# Nanobody variants against the C.SnaBI control protein

Target, the bacterial C.SnaBI control protein: MNSLSTAIAQALVKYRHLSHLSQEELADAAGIHRTYVSQIERGLKMPTVAILFKISKALNIRASDLIGEIEGQYAELQD

Starting nanobody (VHH): EVQLVESGGGLVQPGGSLRLSCAASGFTFSKKFMYWVRQAPGKGLEWVATINNSGRLKYYVDSVKGRFTISRDNAKKSLYLQMNSLRAEDTAVYYCAREVIIPLGDPDHIIEFPYRGQGTLVTVSS

Structure prediction before any mutation:
Amino acid sequence: MNSLSTAIAQALVKYRHLSHLSQEELADAAGIHRTYVSQIERGLKMPTVAILFKISKALNIRASDLIGEIEGQYAELQD
Amino acid sequence: EVQLVESGGGLVQPGGSLRLSCAASGFTFSKKFMYWVRQAPGKGLEWVATINNSGRLKYYVDSVKGRFTISRDNAKKSLYLQMNSLRAEDTAVYYCAREVIIPLGDPDHIIEFPYRGQGTLVTVSS
């Protein structure tokens, strides 16, 4: 598990929790498999930019909000 | 060292307004989600509001929606809570809190607030 995959996982879990969505509900809204959401949130998969846009739409946030949080988490983990 | 200093609390009548401030230091404020939490007498901590790092996204507990507004000024490293239409049940010590790390693979994690200030007392009483 690398710092970027951890930063993606952290950002996704945080926004999903704030949106009150289960992993299954997020997966359904984003049009992706629940296993994919689980693997991303465990730091096991790195989503494509296209998947990040689908996830952001399902969370009712901008893709830039999600990427901005990923960038912030990534910077902190590299210390 | 992370420091968060709340101010702006006081005694106010029902229906009144207060603006809380929080001065932050010891971390990169502009890259952190910030929170207001409160503790009523004899009760546990209650999450009140969250604002993302840019300040664009704001989330509130249902009991304060439409009455409270969270905001931030990243240049001044400051967090704010505008509280309008205050009610007796809003009486609490209010804390400014920094985001916490959510453990990987724990979708049911209860958010804890280990990095918070000393608090500022808000009393709403006639």

The site was mostly helical. Target Val13, Tyr15, Leu18 and Ile61 offered nonpolar surface, alongside the charged Lys14, Arg62, Asp65, Glu69 and Glu76. Numbering runs sequentially along each chain and follows no antibody scheme.

All structures and binding changes were predicted by computer, and none was measured in the lab. Each variant was made from and compared with the current lead, initially the starting nanobody. Swaps always refer to the binder.

## 1. Asn53Ser

Asn53, in CDR2, only grazed target Gly68 and Glu69. Modeling Asn53Ser suggested roughly unchanged binding, and the swap was not kept. Serine made no lasting contact, so the original light touch probably contributed little.

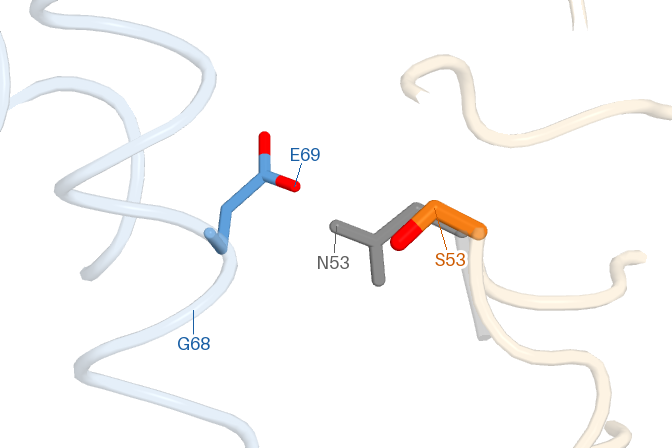
Asn53Ser near target Gly68 and Glu69, with the old side chain gray, the new one orange and target residues blue. Throughout, dashed lines are the polar contacts of just the one model drawn; only those that persist from model to model count as bonds in the text.

## 2. Asn53Lys/Ile101Ser

The same Asn53 was swapped along with CDR3's Ile101, which brushed target Gln10. When the pair was modeled, the complex was destabilized, and the current lead stayed. No reliable pose emerged. Either the long, charged lysine or the loss of nonpolar bulk at 101 could have been responsible.

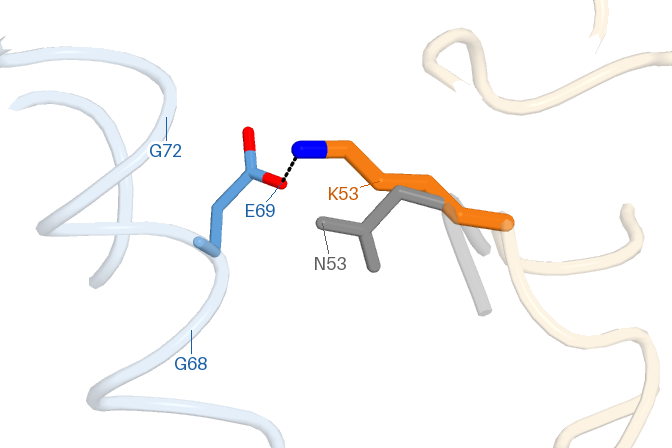
Asn53Lys with target Gly68, Glu69 and Gly72.

## 3. Phe33Thr

Phe33, in CDR1, lay against target Lys14, Tyr15, Leu18 and Glu69. With Phe33Thr, the binder's predicted hold was about the same, and the swap was set aside. Threonine traded the packing for a hydrogen bond to target Glu69, while binder Asn52 lost its hydrogen bond to target Tyr15. The ring apparently gave little net benefit despite its contacts.

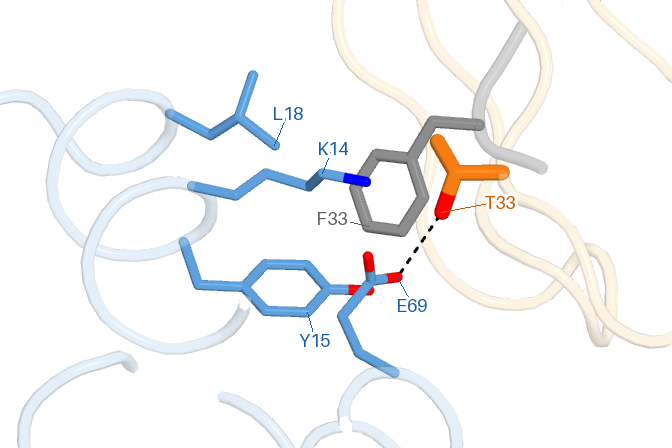
Phe33Thr among target Lys14, Tyr15, Leu18 and Glu69.

## 4. Arg56Asn

Arg56, in CDR2, formed a salt bridge with target Asp65 and rested against the like-charged target Arg62. The Arg56Asn variant was predicted to bind less strongly and was dropped. Its placement was uncertain, but a short, neutral asparagine cannot form the salt bridge, which may have outweighed any relief from repulsion.

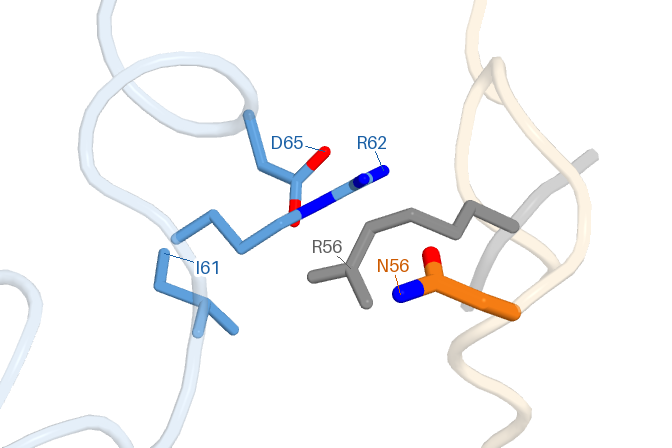
Arg56Asn beside target Ile61, Arg62 and Asp65.

## 5. Phe33Met

This swap again replaced the ring lying on target Lys14, Tyr15, Leu18 and Glu69. The computed effect of Phe33Met on binding was strongly positive, and the variant became the current lead. Methionine kept the packing on Lys14, Tyr15 and Leu18 but left Glu69. Its flexible, unbranched chain probably fitted the nonpolar patch with less crowding than a rigid ring.

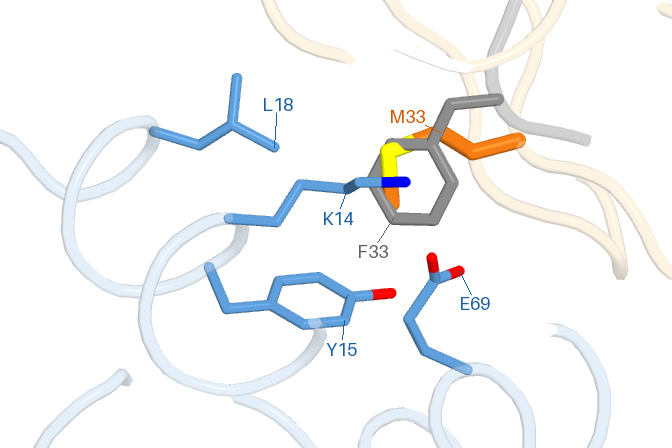
Phe33Met among target Lys14, Tyr15, Leu18 and Glu69.

## 6. Leu57Trp/Tyr115Ile

Leu57, in CDR2, nestled against target Tyr15, Ile61 and Asp65, whereas CDR3's Tyr115 had no consistent target contact. Together the swaps sharply lowered predicted affinity, and neither was kept. The model settled on no clear pose. Tryptophan may have been too large for leucine's space, though the change at 115 could also have disturbed CDR3.

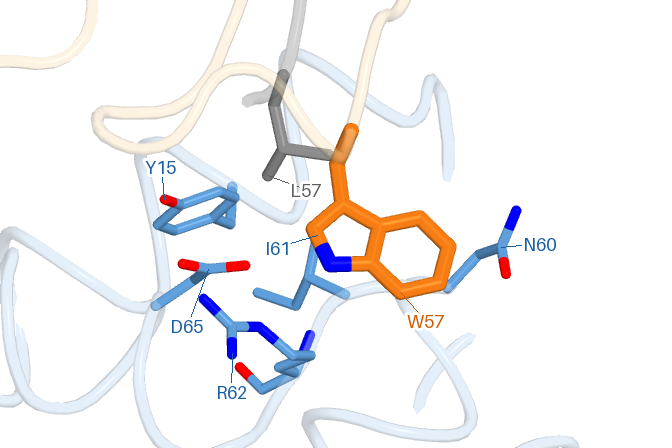
Leu57Trp with nearby target residues, including Tyr15, Ile61 and Asp65.

## 7. Met33Ile

Met33 covered target Lys14, Tyr15 and Leu18. Modeling Met33Ile suggested much poorer binding, so methionine stayed. The new contacts could not be assigned reliably. Isoleucine is similarly nonpolar but branches next to the backbone, which suggested that shape mattered here beyond hydrophobicity.

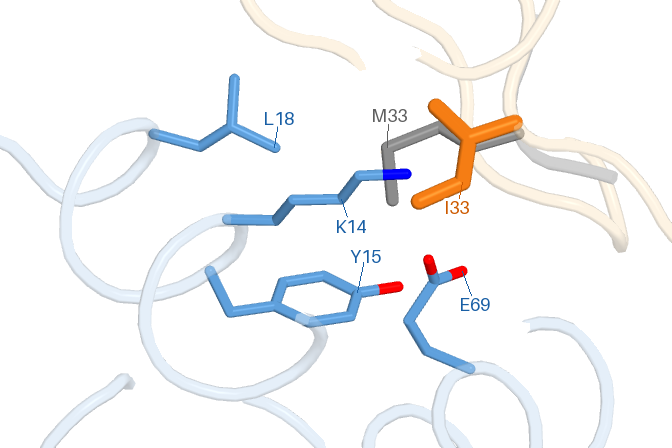
Met33Ile among target Lys14, Tyr15, Leu18 and Glu69.

## 8. Ile110Leu

Ile110, in CDR3, made no persistent contact with the target. When Ile110Leu was modeled, the complex was essentially unaffected, and the current lead stood. Leucine also stayed off the target, which probably explained the tolerance, although binder Met33 lost its packing on target Lys14.

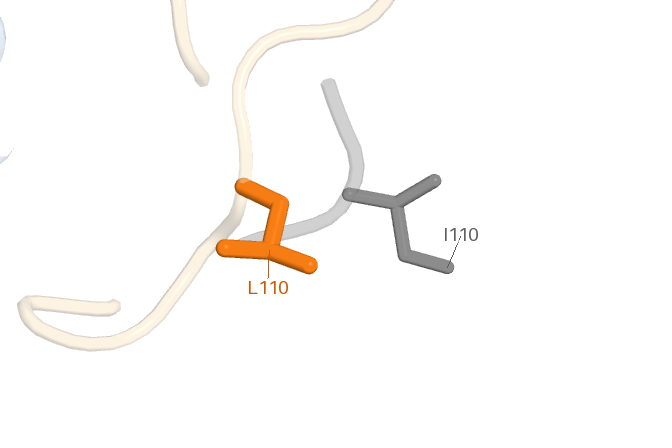
Ile110Leu, with no target residue close enough to be drawn.

## 9. Leu57Asp/Leu104Val

Leu57 sat against target Tyr15, Ile61 and Asp65, and CDR3's Leu104 against target Met1 and Arg42. With both swaps, the predicted hold loosened greatly, and the pair was discarded. There was no dependable pose. Aspartate would put a negative charge beside nonpolar surface and target Asp65, a plausible penalty, but the shorter valine may have contributed.

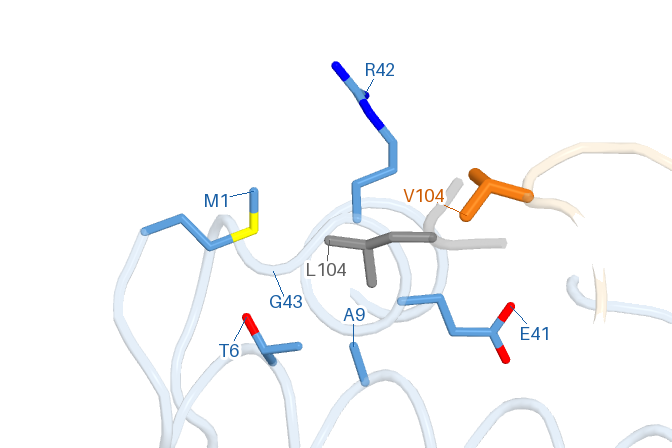
Leu104Val, laid onto the earlier design's pose, with target residues including Met1, Glu41 and Arg42.

## 10. Asn52Gly

In the current lead, CDR2's Asn52 lightly touched target Tyr15 and Asp65. The Asn52Gly variant was expected to bind far less strongly and was not retained. It could not be placed with confidence, and such light contacts did not explain so large a loss. Glycine may have made the loop too flexible.

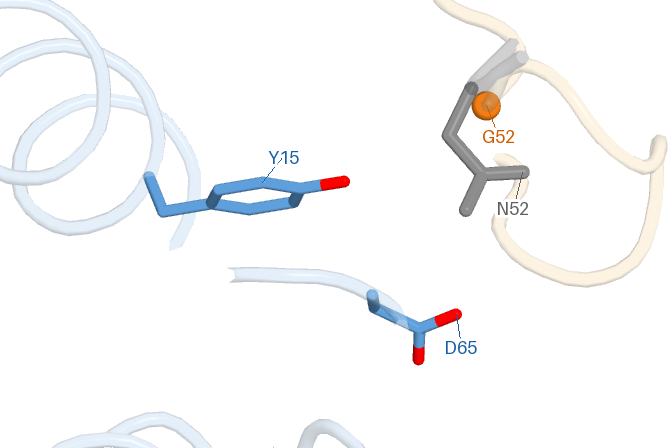
Asn52Gly, laid onto the earlier design's pose, near target Tyr15 and Asp65.

## 11. Tyr59Leu

Tyr59, in CDR2, leaned on target Leu18. The computed effect of Tyr59Leu on binding was strongly negative, so tyrosine stayed. No trustworthy pose was obtained. Leucine kept the nonpolar character but perhaps could not replace the flat ring or its hydroxyl.

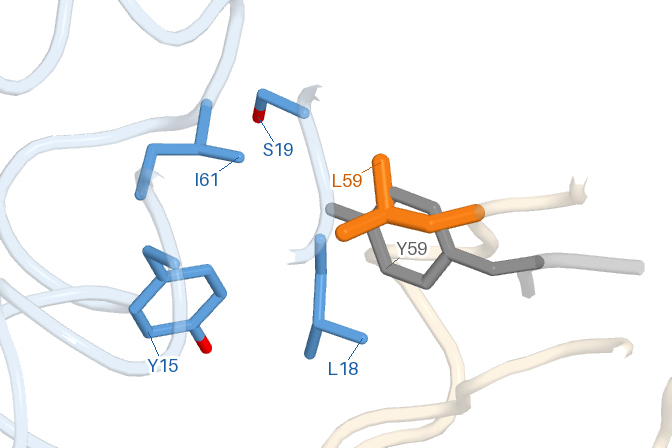
Tyr59Leu near target Tyr15, Leu18, Ser19 and Ile61.

## 12. Thr50Phe

Thr50, in CDR2, also met target Leu18. Swapping it for phenylalanine cut predicted affinity steeply, leaving the current lead in place. The pose was unresolved, but a large ring may have overcrowded the spot where binder Met33 and Tyr59 already converged on that leucine.

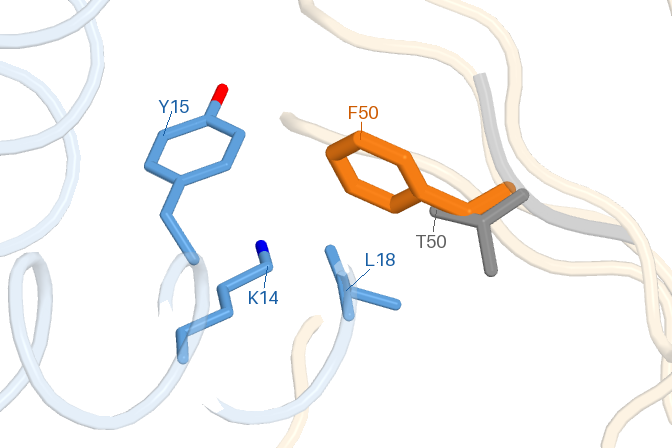
Thr50Phe beside target Lys14, Tyr15 and Leu18.

## 13. Tyr59Ser

Here Tyr59, resting on target Leu18, gave way to a small polar residue. Modeling Tyr59Ser suggested far poorer binding, and the swap was dropped. The binder's position was again uncertain. Neither a hydroxyl on a short chain nor leucine's bulk had sufficed, pointing to the aromatic ring's shape and reach.

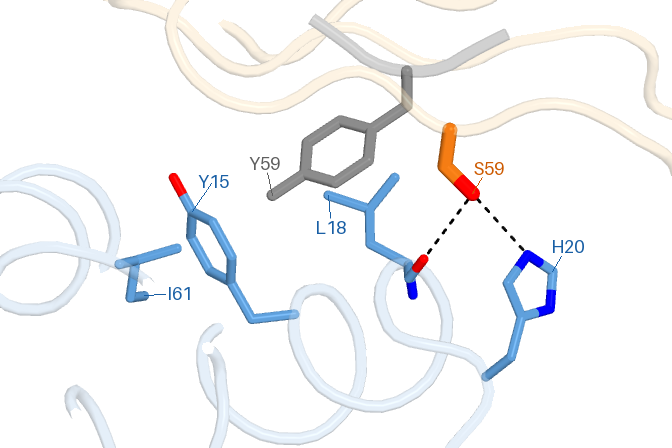
Tyr59Ser near target Tyr15, Leu18, His20 and Ile61.

## 14. Lys31Asn

Lys31, in CDR1, just reached target Gly72. When Lys31Asn was modeled, the complex was stabilized, and this became the current lead. Asparagine settled against Gly72, where the lack of a target side chain may suit a compact neighbor.

Elsewhere, binder Lys32 gained packing on target Glu76, and binder Arg56 on target Asp65. Binder Asp108 formed a salt bridge with target Arg16, while binder Met33 slipped off target Lys14. The benefit may therefore have been spread across the interface.

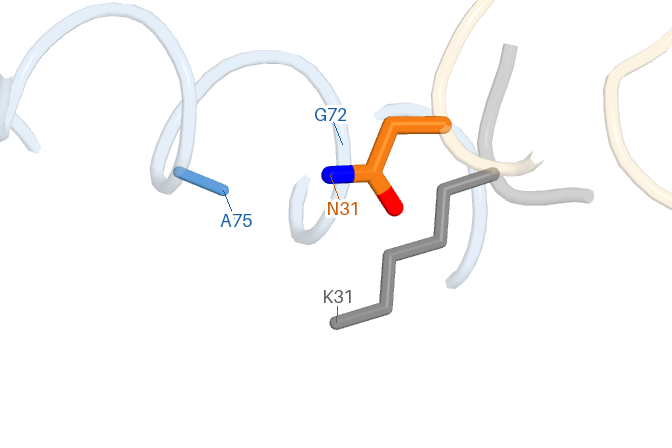
Lys31Asn beside target Gly72 and Ala75.

## 15. Met33Gly/Thr50Ile

Met33 now lay on target Tyr15 and Leu18, and Thr50 on the same Leu18. With both swaps, the predicted hold was about unchanged, and neither was carried forward. Gly33 only skimmed target Lys14, as Ile50 did Leu18.

Binder Asn31 gained a hydrogen bond to target Glu76, and binder Ile101 packed against target Lys14. The binder lost Asn52's hydrogen bond to target Tyr15, Arg98's salt bridge to target Glu76 and Ile102's packing on target Val13. Gains and losses may have balanced, and glycine would avoid the crowding suspected for rings and branches at 33.

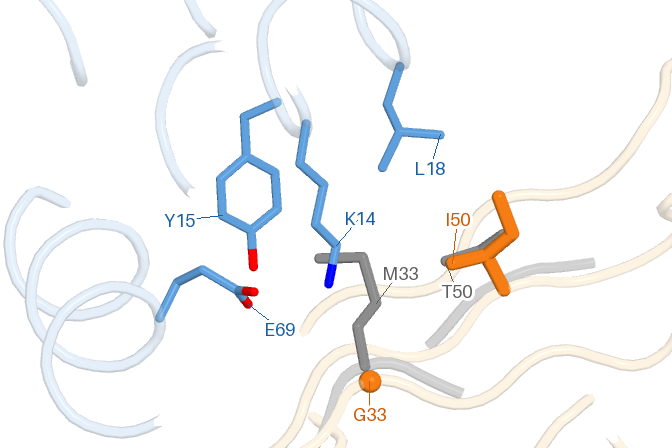
Met33Gly/Thr50Ile with target Lys14, Tyr15, Leu18 and Glu69.

## 16. Arg98Ile/Pro107Gly

In CDR3, Arg98 formed a salt bridge with target Glu76, and the Pro107 backbone hydrogen-bonded to target Arg16 and His17. The double variant was predicted to bind much more strongly and became the current lead.

Ile98 had no stable target contact, and the Gly107 backbone bonded to target Gln23 instead. Binder Asn31, Met33 and Ile101 gained packing on target Glu76, Lys14 and Val13, respectively, while binder Ile102 and Leu104 left target Val13 and Met1. CDR3 may have reseated once freed of the rigid proline, but neither swap could be credited alone.

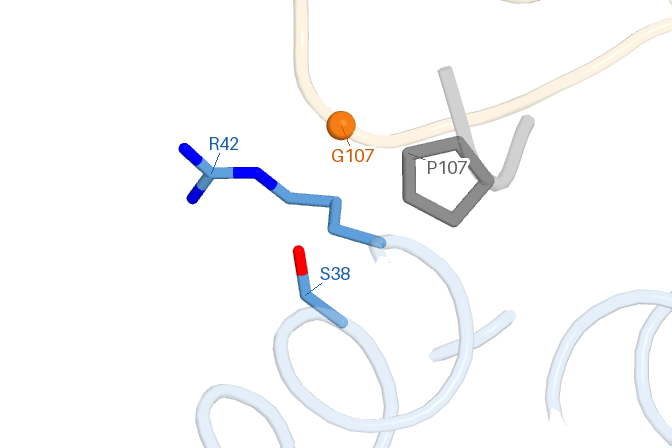
Pro107Gly near target Ser38 and Arg42, with the old binder laid onto the new pose.

## 17. Tyr59Met

Tyr59 by now contacted both target Tyr15 and Leu18. The computed effect of Tyr59Met on binding was strongly negative, and tyrosine was retained. Methionine reached the same residues, though binder Met33 lost target Lys14. As with leucine and serine, the missing ring was a likely cause, since a flexible chain can touch the same partners without matching a broad, rigid face.

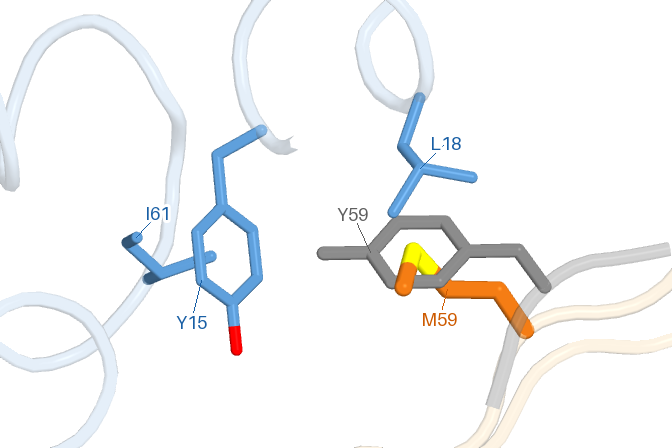
Tyr59Met near target Tyr15, Leu18 and Ile61.

## 18. Thr28Gln/Arg56Tyr

Thr28, in CDR1, grazed target Glu76, while Arg56 paired with target Asp65 and lay against target Arg62. These swaps lowered predicted affinity and were not kept. Gln28 still grazed Glu76, and Tyr56 retained only the Arg62 packing. The lost salt bridge was the likelier cause, in line with Arg56Asn, although the swaps were not separated.

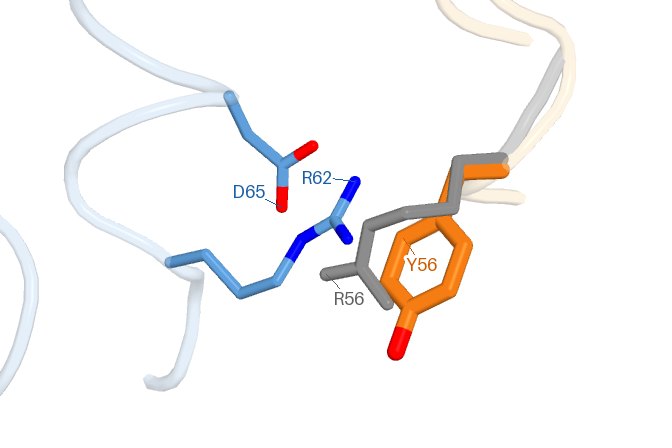
Arg56Tyr beside target Arg62 and Asp65.

## 19. His109Asp

His109, in CDR3, pressed against target Val13 and Glu41. It hydrogen-bonded to the backbone of that glutamate and, through its own backbone, to target His17. Modeling His109Asp suggested much poorer binding, so the current lead stood.

Aspartate kept the Val13 contact but lost the hydrogen bonds and sat near Glu41, probably repelling it. Binder Asn31 and Met33 also lost packing on target Glu76 and Lys14, respectively.

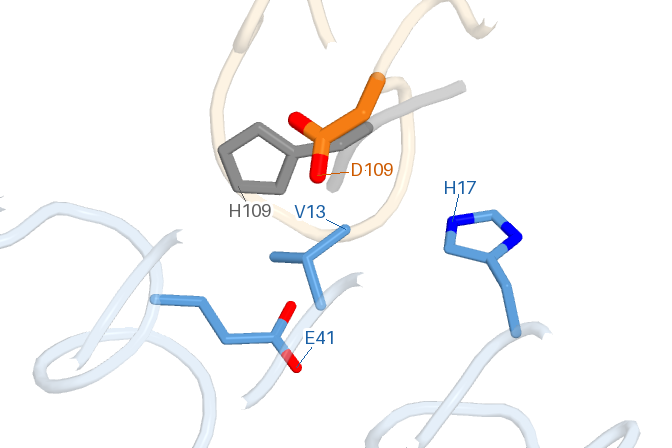
His109Asp with target Val13, His17 and Glu41.

## Final design and interface preferences

The best design came from variant 16 and carried Lys31Asn/Phe33Met/Arg98Ile/Pro107Gly. It was predicted to bind far better than the start, with a confidently modeled interface.

Final sequence: EVQLVESGGGLVQPGGSLRLSCAASGFTFSNKMMYWVRQAPGKGLEWVATINNSGRLKYYVDSVKGRFTISRDNAKKSLYLQMNSLRAEDTAVYYCAIEVIIPLGDGDHIIEFPYRGQGTLVTVSS

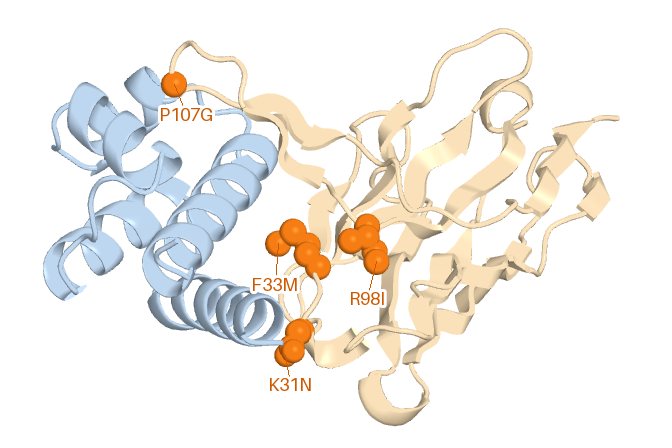
The whole final complex, with the target pale blue, the binder pale orange and side chains that differ from the start as orange spheres.

The predictions favored close, uncrowded packing around target Lys14, Tyr15, Leu18 and Ile61. The binder supplied it with flexible Met33, small Thr50, nonpolar Leu57 and aromatic Tyr59. Glycine at 33 was also tolerated when paired with Ile50.

Around that patch they favored complementary charges, with binder Arg56, Glu99 and Asp108 facing target Asp65, Lys14 and Arg16, respectively. Polar binder Asn31, Asn52 and His109 added hydrogen bonds to target Glu76, Tyr15 and the Glu41 backbone. In CDR3, Ile98 and Gly107 were favored as a pair.

The binder changes to avoid, by these predictions, were isoleucine at 33, a large ring at 50, glycine at 52, loss of the positive charge at 56, a nonaromatic residue at 59 and an acid at 109. Bulk or negative charge at 57 also looked unfavorable, though each was tried only alongside another swap.